# Design review: an antibody Fv against alpha-ribazole phosphatase

The target was alpha-ribazole phosphatase from Selenomonadaceae: MVKVVFVRHGQTEWNVSGRYQGQSDVALSAAGLAQAEKLAAEFPVAKLDAIYASDLVRARVTAETVAQRFGLPVQLEPAFRELSFGDWEGLTYEEIVAAWPDAMRNFLAHPDILEVPNGESFPAVQQRALERLHELLAKHEGQTIMIAAHGAVLRTMLAAALHMPLQYLWSIRQFNTAVNIVRYDADGNPTVELLNSTAHLGELR

The starting Fv, numbered sequentially along each chain, was: VH: QVQLVQSGAEVKKPGASVKVSCKAFGYTFDSHKIHWVRQAPGQGLEWVGWILGAIGLTNYAQKFQGRVTMTRDTSISTAYMELSRLRSDDTAVYYCARRLNGSGGFAIWGQGTMVTVSS VL: DIQMTQSPSSVSASVGDRVTIACRASESILDKLNWYQQRPGKAPQLLIYAASNLQSGVPSRFSGSGSGTDFTLTINSLQPEDFATYYCQQYLTIRWTFGGGTKLEIK

This is the structural model for those sequences.
Amino acid sequence: MVKVVFVRHGQTEWNVSGRYQGQSDVALSAAGLAQAEKLAAEFPVAKLDAIYASDLVRARVTAETVAQRFGLPVQLEPAFRELSFGDWEGLTYEEIVAAWPDAMRNFLAHPDILEVPNGESFPAVQQRALERLHELLAKHEGQTIMIAAHGAVLRTMLAAALHMPLQYLWSIRQFNTAVNIVRYDADGNPTVELLNSTAHLGELR
Amino acid sequence: QVQLVQSGAEVKKPGASVKVSCKAFGYTFDSHKIHWVRQAPGQGLEWVGWILGAIGLTNYAQKFQGRVTMTRDTSISTAYMELSRLRSDDTAVYYCARRLNGSGGFAIWGQGTMVTVSS
Amino acid sequence: DIQMTQSPSSVSASVGDRVTIACRASESILDKLNWYQQRPGKAPQLLIYAASNLQSGVPSRFSGSGSGTDFTLTINSLQPEDFATYYCQQYLTIRWTFGGGTKLEIK
Repeated sequence: MVKVVFVRHGQTEWNVSGRYQGQSDVALSAAGLAQAEKLAAEFPVAKLDAIYASDLVRARVTAETVAQRFGLPVQLEPAFRELSFGDWEGLTYEEIVAAWPDAMRNFLAHPDILEVPNGESFPAVQQRALERLHELLAKHEGQTIMIAAHGAVLRTMLAAALHMPLQYLWSIRQFNTAVNIVRYDADGNPTVELLNSTAHLGELR
Repeated sequence: QVQLVQSGAEVKKPGASVKVSCKAFGYTFDSHKIHWVRQAPGQGLEWVGWILGAIGLTNYAQKFQGRVTMTRDTSISTAYMELSRLRSDDTAVYYCARRLNGSGGFAIWGQGTMVTVSS
Repeated sequence: DIQMTQSPSSVSASVGDRVTIACRASESILDKLNWYQQRPGKAPQLLIYAASNLQSGVPSRFSGSGSGTDFTLTINSLQPEDFATYYCQQYLTIRWTFGGGTKLEIK
């Protein structure tokens, strides 16, 4: 039995400006730092045995803020990086839809078949994230771990936990610093115990 | 097959402008960025910037800001790089290049255009 | 902008040798590093992307390693066609930069 606390990184300036981030290494905004502090102060579990994060700075710093409370190192994991948005990175929705209207339609309605120029597909992201997750589950039997990551990659793992086809992954909302808890039994069968919680933010939400 | 074909060599005087073209084949021009990279004789590679075909959005290296203008004509699948107020140290081969899906770098290059700036 | 420093600037080697070329970034670029080969009079050719991934069609004697600020290109069992100039290039930021190059010469 492994309990996994999945967390999305805090707000960045590109979240505010509506720019696609992907694997661009954008830092947390001042508001994002404040969100991470609230997450640490009101973290939903009393004990963590390990903390993992995407190596992108926005996820790493969010995890480091929580790690200070628990006295644990943050272990960096490229497998939990955001979906690479390739040529979309740094662009707004309006710029992307003007240049790639069919790809944007698929992003919204058929993410399972989306092809981003010089980017990753959602199935490829799900595969790399789940492969690493399953290794961590085998390593942490009887333990509780945290994984800090990003909106798209988290949705691919949560969709798997819900037995949901990737086509519908946008039915899962993930706010900045949202908390999700999934319990995996000895056979790896998931139970989603918490989804998209921002209770720690109170009036900041 | 994906291919980039550039305009021919140019000789210019200091203070003039040059406009190099890059015609794309074998893919949807609008959907991709075209990058420009230059190389002075005997020197290394230097990234100049990119243009996005569909909407003409550009991003320039700081060194060239204010002197370079990138444009395109989507009807003929052609990108342009114009460099103004030329100096002798702008003498270089100018390449256009693009990324290929599944690669992080420039997998496709034009043949290069030699621009010589001399009095 | 992120500065990329290559060393050595040139190296002499014989066919069959193992050669390593270093590239250092002025700040962390994660694994967002490409390697190019340029033969005299030719356009550059992509060898390696994302620090360690071999581009399609590139011989397996080429390999890349590193992350953060320190990267290496290794050529095992050097061949006559490998005598060229090699460039590293970062693509983490919106303004891409190249290293100064390493010329590999036949001894």

All structures and binding outcomes here were predicted, and none was measured.

## 1. VH H32Y/VL K32M

Mutant VH H32Y/VL K32M was predicted to enhance affinity and became the baseline. In CDR-H1, VH His32 had only grazed target Asp87, whereas tyrosine packed against target Pro117 and Asn118. In CDR-L1, VL Lys32 had hydrogen-bonded to target Gln23 but sat near the like charge of target Arg81; methionine rested against Gln23 without that charge. VH Lys33 also gained a main-chain hydrogen bond to target Asp87, and VH Ile55 reached target Ala99. Added packing and reduced repulsion may both have helped.

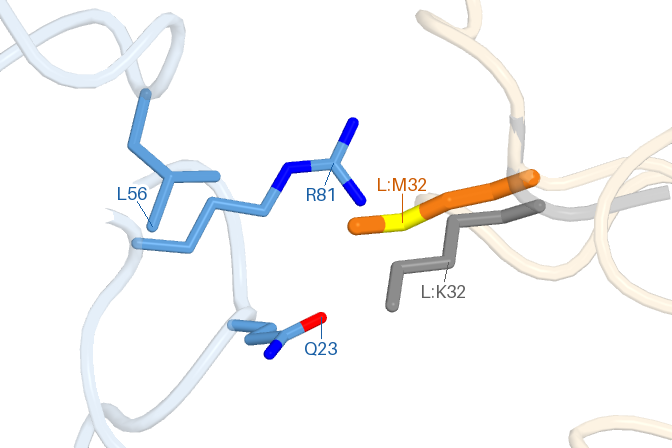
VL K32M is shown with the old side chain in gray, the new one in orange, and target Gln23, Leu56 and Arg81 in blue. Dashes in these pictures mark polar contacts in a single prediction; the text counts only contacts that most of the models share.

## 2. VH Y32T/VH N101Q/VL L92Y

According to the prediction, VH Y32T/VH N101Q/VL L92Y made the binder no better or worse at holding the target, and the baseline stood. In CDR-H3, VH Gln101 extended asparagine's hydrogen bonding from target Asn118 to the backbone of target Val116 and Gly119. In CDR-L3, VL Tyr92 added a hydrogen bond to target Asp25. However, VH Thr32 gave up the tyrosine's packing, and VH Lys33 lost its new main-chain bond. The gains and losses plausibly cancelled.

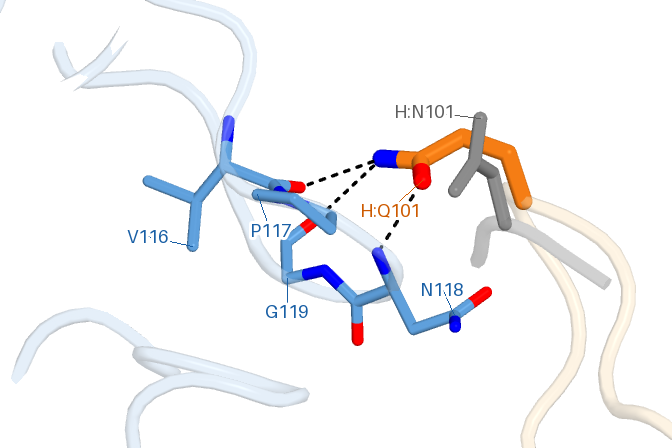
VH N101Q is shown with target Val116, Pro117, Asn118 and Gly119.

## 3. VH S31V/Y32S/R98Q

Computationally, the binder carrying VH S31V/Y32S/R98Q bound far less favorably than the baseline and was dropped. Previously, the main chain of VH Ser31 had bonded to target Trp100, VH Tyr32 had lain against target Pro117 and Asn118, and VH Arg98 in CDR-H3 had brushed that same asparagine. The mutant could not be placed reliably on the target, so there were no new contacts to explain the loss.

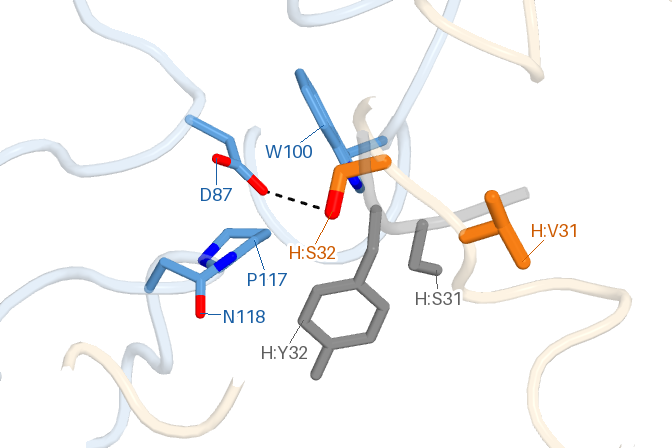
VH Y32S and S31V are shown with target Asp87, Trp100, Pro117 and Asn118.

## 4. VH K33N/R98Y

Mutant VH K33N/R98Y was predicted to lower affinity sharply and was not kept. No dependable binding arrangement emerged. VH Lys33 in CDR-H1 had held target Asp87 through two hydrogen bonds and packing, while VH Arg98 had made only marginal contact. Shortening the lysine seemed the likelier cause, although it was not tested alone.

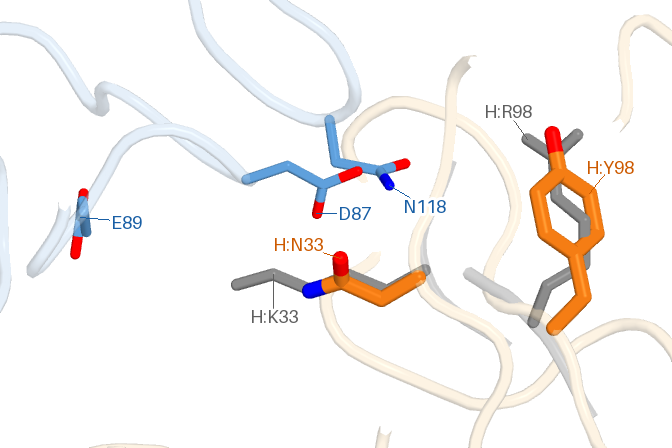
VH K33N and R98Y appear beside target Asp87, Glu89 and Asn118.

## 5. VH S31W/VL M32W

According to the prediction, VH S31W/VL M32W made the binder much worse at holding the target, leaving the baseline unchanged. VH Ser31 had bonded to target Trp100 through its main chain, and VL Met32 had leaned on target Gln23. Either bulky indole may have crowded its site, but the modelled complex was too uncertain to show this.

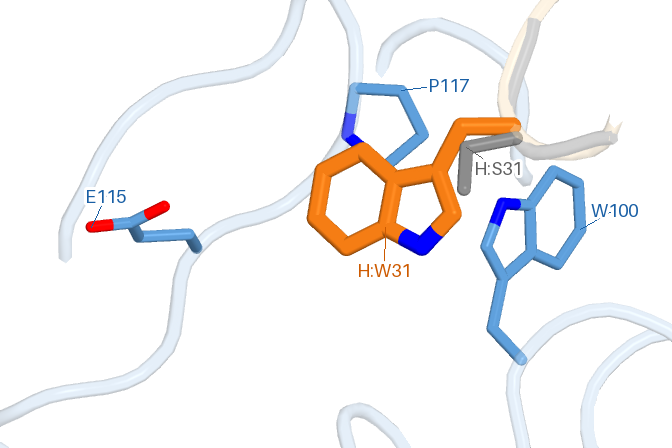
VH S31W appears beside target Trp100, Glu115 and Pro117.

## 6. VH L57Y/VL L30W/VL D31E

Computationally, VH L57Y/VL L30W/VL D31E bound much less favorably than the baseline and was set aside. VH Leu57 in CDR-H2 had skimmed target Leu91 and Glu95. In CDR-L1, VL Leu30 had packed against target Asp55, and VL Asp31 had formed a salt bridge with target Arg81. All three replacements were larger and preserved charge, which suggested a problem of fit, though no trustworthy pose was available to check.

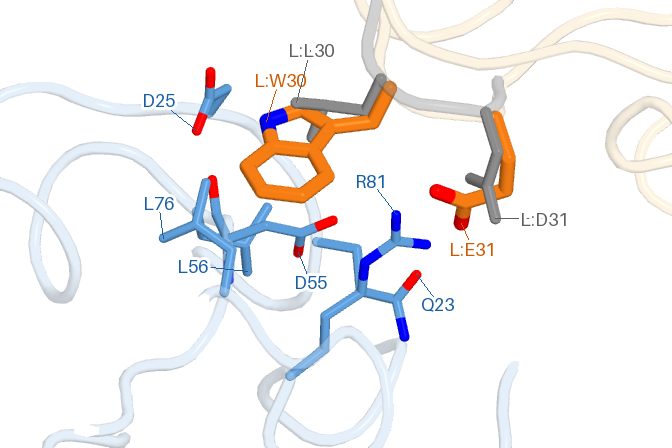
VL L30W and D31E are overlaid on the earlier design's pose, with target residues including Gln23, Asp25, Asp55 and Arg81.

## 7. VH G53P/VL L92H

Mutant VH G53P/VL L92H was predicted to enhance affinity, and both mutations entered the baseline. VL His92 kept leucine's packing against target Asp25 and added a hydrogen bond, a sensible pairing of a polar ring with an acidic residue. VH position 53 had no persistent target contact before or after. Proline may have stiffened CDR-H2, so the gain could not be assigned to histidine alone.

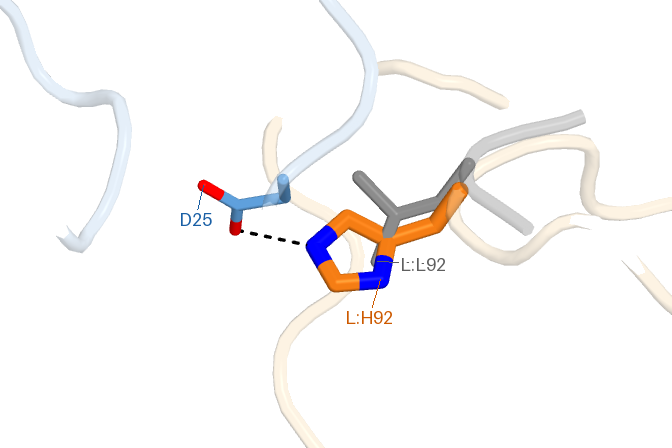
VL L92H is shown with target Asp25.

## 8. VH D30T/VH G104S/VL I94G

According to the prediction, VH D30T/VH G104S/VL I94G made the binder better at holding the target, and this mutant became the baseline. Neither VH position 30 in CDR-H1 nor VH position 104 in CDR-H3 engaged the target consistently in either form. In CDR-L3, VL Gly94 merely lost isoleucine's glancing contact with target Trp14. The contacts did not explain the improvement.

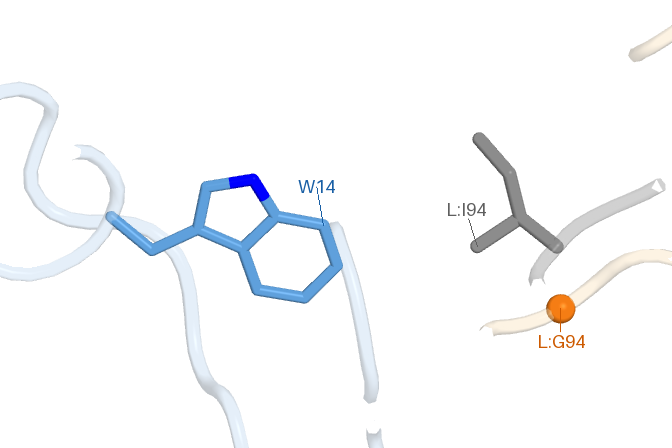
VL I94G is shown with target Trp14.

## 9. VH I55Y/N101Q

Computationally, the binder carrying VH I55Y/N101Q bound less favorably than the baseline and was dropped. VH Ile55 in CDR-H2 had covered Glu95, Ala98 and Ala99 on a target helix, but tyrosine retained only Ala98. VH Gln101 again widened the hydrogen bonding to the target backbone and also packed against target Asn118. Poorer coverage of the helix probably outweighed any benefit from those additions.

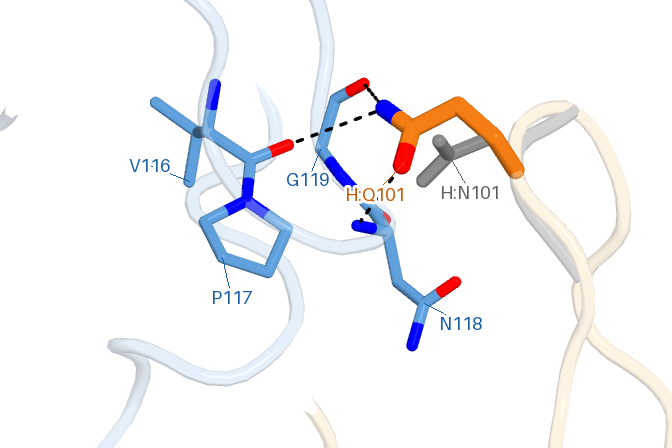
VH N101Q appears beside the target segment from Val116 to Gly119.

## 10. VL M32L/G94P

Mutant VL M32L/G94P was predicted to lower affinity, so the baseline stood. Where VL Met32 had packed against target Gln23, leucine only grazed it and target Arg81, perhaps because a branched side chain has less reach. VL Pro94, like glycine, made no lasting contact, though it could have reshaped its loop. Elsewhere, VH Arg99 lost a hydrogen bond that it made in the baseline to the backbone of target Asn118.

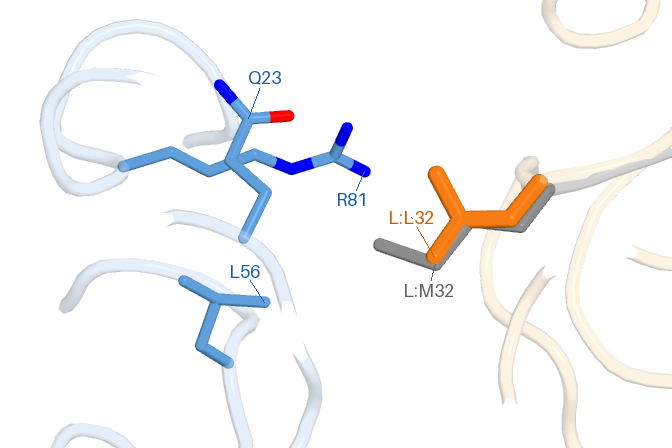
VL M32L appears beside target Gln23, Leu56 and Arg81.

## 11. VH L52F/VH R99S/VL L30F

According to the prediction, VH L52F/VH R99S/VL L30F made the binder far worse at holding the target, and it was discarded. The mutations altered three contact sites at once: VH Leu52 in CDR-H2 against target Trp100, VH Arg99 in CDR-H3 against target Asn118, and VL Leu30 against target Asp55. With no reliable placement of the mutant, the effect of aromatic bulk could not be separated from the loss of arginine.

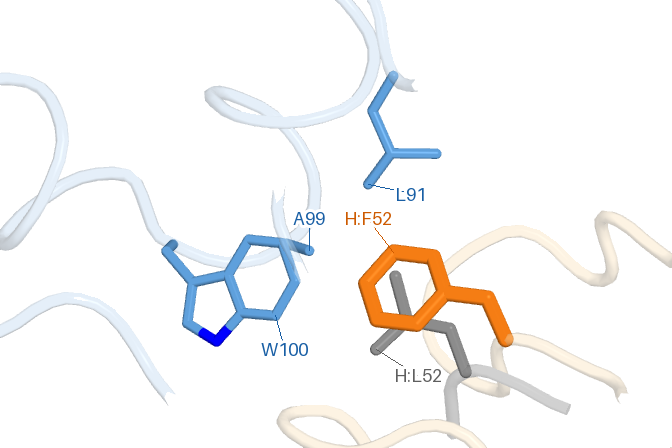
VH L52F is shown with target Leu91, Ala99 and Trp100.

## 12. VH Y32L/R99L

Computationally, VH Y32L/R99L bound less favorably than the baseline and was not carried forward. VH Leu32 kept tyrosine's contact with target Pro117 but not with target Asn118. VH Leu99 still packed against that asparagine but could not supply arginine's hydrogen bond to its backbone. Aliphatic packing alone appeared to be an incomplete substitute along this target loop.

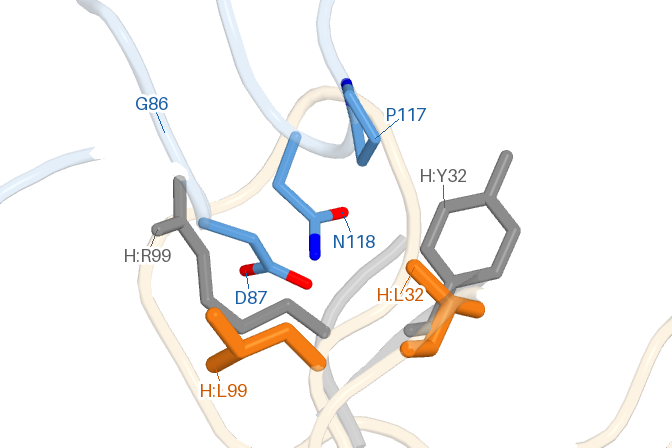
VH Y32L and R99L are shown with target Gly86, Asp87, Pro117 and Asn118.

## 13. VH R98Y/R99S

Mutant VH R98Y/R99S was predicted to lower affinity and was set aside. VH Tyr98 lost arginine's faint contact with target Asn118. VH Ser99 and VH Gly102 now bonded to that residue through their main chains, but VH Arg99's packing disappeared, as did the bonds from VH Arg99 and VH Asn101 to its backbone. The new bonds apparently did not compensate. Because R98Y was compatible with a defined pose here, suspicion in mutant 4 fell further on VH K33N, although the baselines differed.

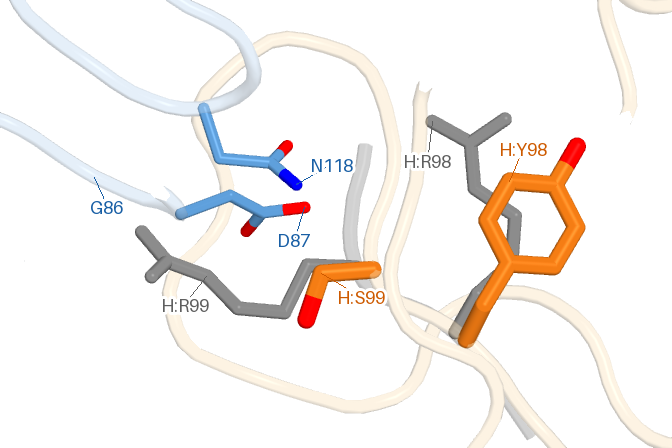
VH R99S and R98Y appear beside target Gly86, Asp87 and Asn118.

## 14. VH W50S/N101L

According to the prediction, VH W50S/N101L made the binder much worse at holding the target, and the baseline was retained. VH Leu101 kept its main-chain bond to target Asn118 but had no side-chain amide to bond with the target backbone. In CDR-H2, VH Ser50 lost tryptophan's light contact with target Leu91. VH Lys33 and VH Arg99 also lost their bonds to the backbone of target Asp87 and Asn118, respectively, suggesting that one or both replaced residues had supported their neighbors.

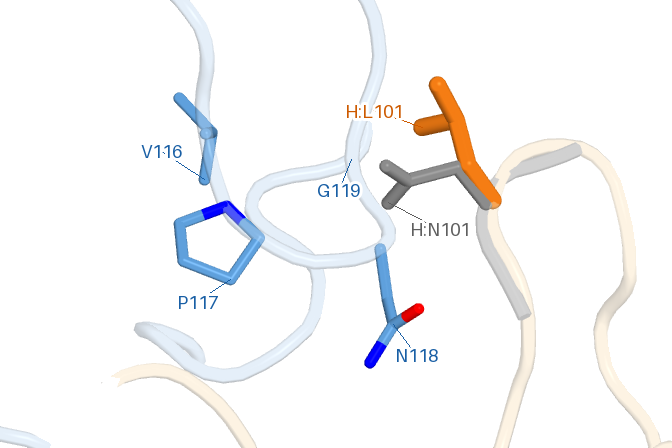
VH N101L is shown with target Val116, Pro117, Asn118 and Gly119.

## 15. VH N101Y/VL D31Y

Computationally, the binder carrying VH N101Y/VL D31Y bound far less favorably than the baseline and was dropped. VH Tyr101 lost both hydrogen bonds to target Asn118 and only skimmed that loop. VL Tyr31 traded the salt bridge with target Arg81 for packing against it and a hydrogen bond to target Gln23. VH Lys33 lost its packing and main-chain bond with target Asp87, while VH Arg99 formed a salt bridge there and lost its bond to target Asn118. Disrupting polar pairings on both chains probably cost more than the new contacts returned.

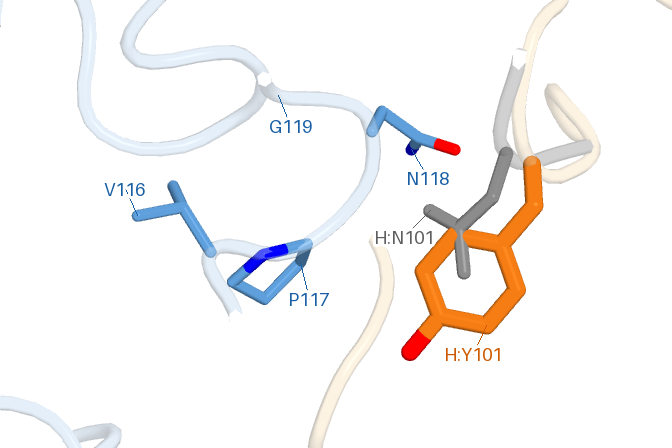
VH N101Y appears beside the target segment from Val116 to Gly119.

## 16. VH L52Q/N101S

Mutant VH L52Q/N101S was predicted to lower affinity and was not kept. VH Gln52 still lay against target Trp100, though a polar amide may suit that ring less than leucine did. VH Ser101 preserved its main-chain bond to target Asn118 but lost the side-chain bond, presumably for lack of reach. VL Leu30 also stopped packing against target Asp55.

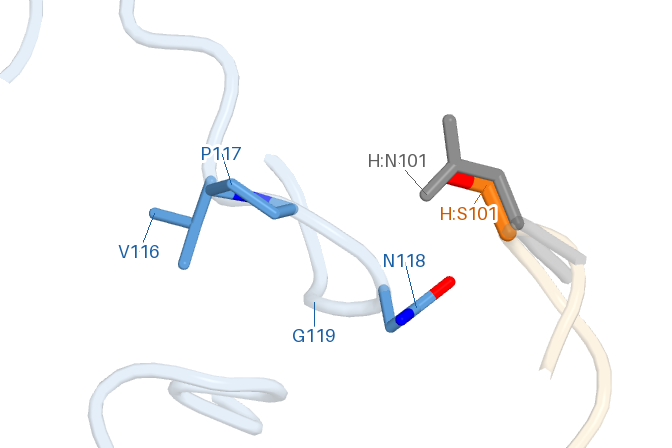
VH N101S is shown with target Val116, Pro117, Asn118 and Gly119.

## 17. VH A54R/VL L30V

According to the prediction, VH A54R/VL L30V made the binder worse at holding the target, and the baseline stood. In CDR-H2, VH Arg54 kept alanine's packing against target Ala99 and added a bond to its backbone, while VH Leu57 settled against target Glu95. VL Val30 still met target Asp55, but VL Met32 lost its packing with target Gln23. That loss may have mattered, though the mixed changes did not clearly explain the result.

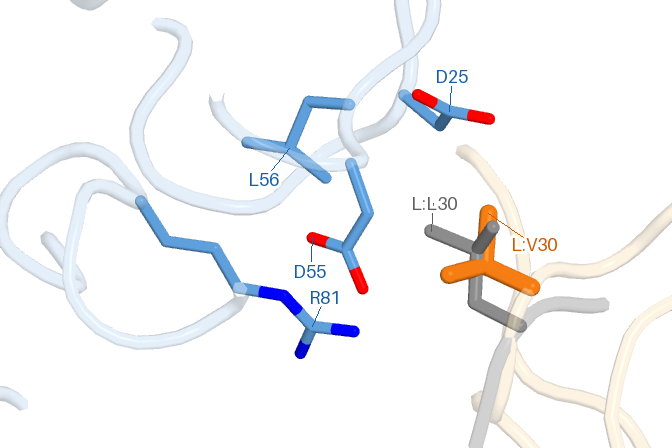
VL L30V is shown with target Asp25, Asp55, Leu56 and Arg81.

## The final design

The best design was mutant 8: VH: QVQLVQSGAEVKKPGASVKVSCKAFGYTFTSYKIHWVRQAPGQGLEWVGWILPAIGLTNYAQKFQGRVTMTRDTSISTAYMELSRLRSDDTAVYYCARRLNGSSGFAIWGQGTMVTVSS VL: DIQMTQSPSSVSASVGDRVTIACRASESILDMLNWYQQRPGKAPQLLIYAASNLQSGVPSRFSGSGSGTDFTLTINSLQPEDFATYYCQQYHTGRWTFGGGTKLEIK

It carried VH D30T/H32Y/G53P/G104S and VL K32M/L92H/I94G. It was predicted to bind far better than the starting Fv, and its interface was modelled with confidence.

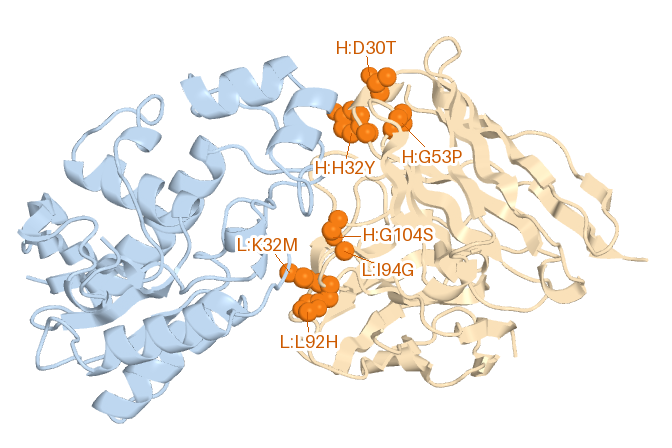
The whole final complex is shown with the target in pale blue, the binder in pale orange, and side chains that differ from the start as orange spheres.

## What the predictions favored

Because every mutant combined mutations, preferences at single positions remained inferences. Around target Asp87, Pro117 and Asn118, the predictions favored tyrosine at VH 32, long hydrogen-bond donors at VH Lys33 and Arg99, and an amide at VH 101. Asparagine was retained there, and glutamine added bonds without a demonstrated gain. Along target Glu95 to Trp100, they favored the aliphatic VH Leu52, Ala54 and Ile55, beside the main-chain bond from VH Ser31.

On VL, they favored Leu30 against target Asp55, acidic Asp31 opposite target Arg81, neutral and flexible Met32 against target Gln23, and hydrogen-bonding His92 at target Asp25. They disfavored combinations that placed aromatic bulk at VL 30 to 32 or VH 31, 52 or 55, shortened VH Lys33 or Arg99, or removed the amide at VH 101.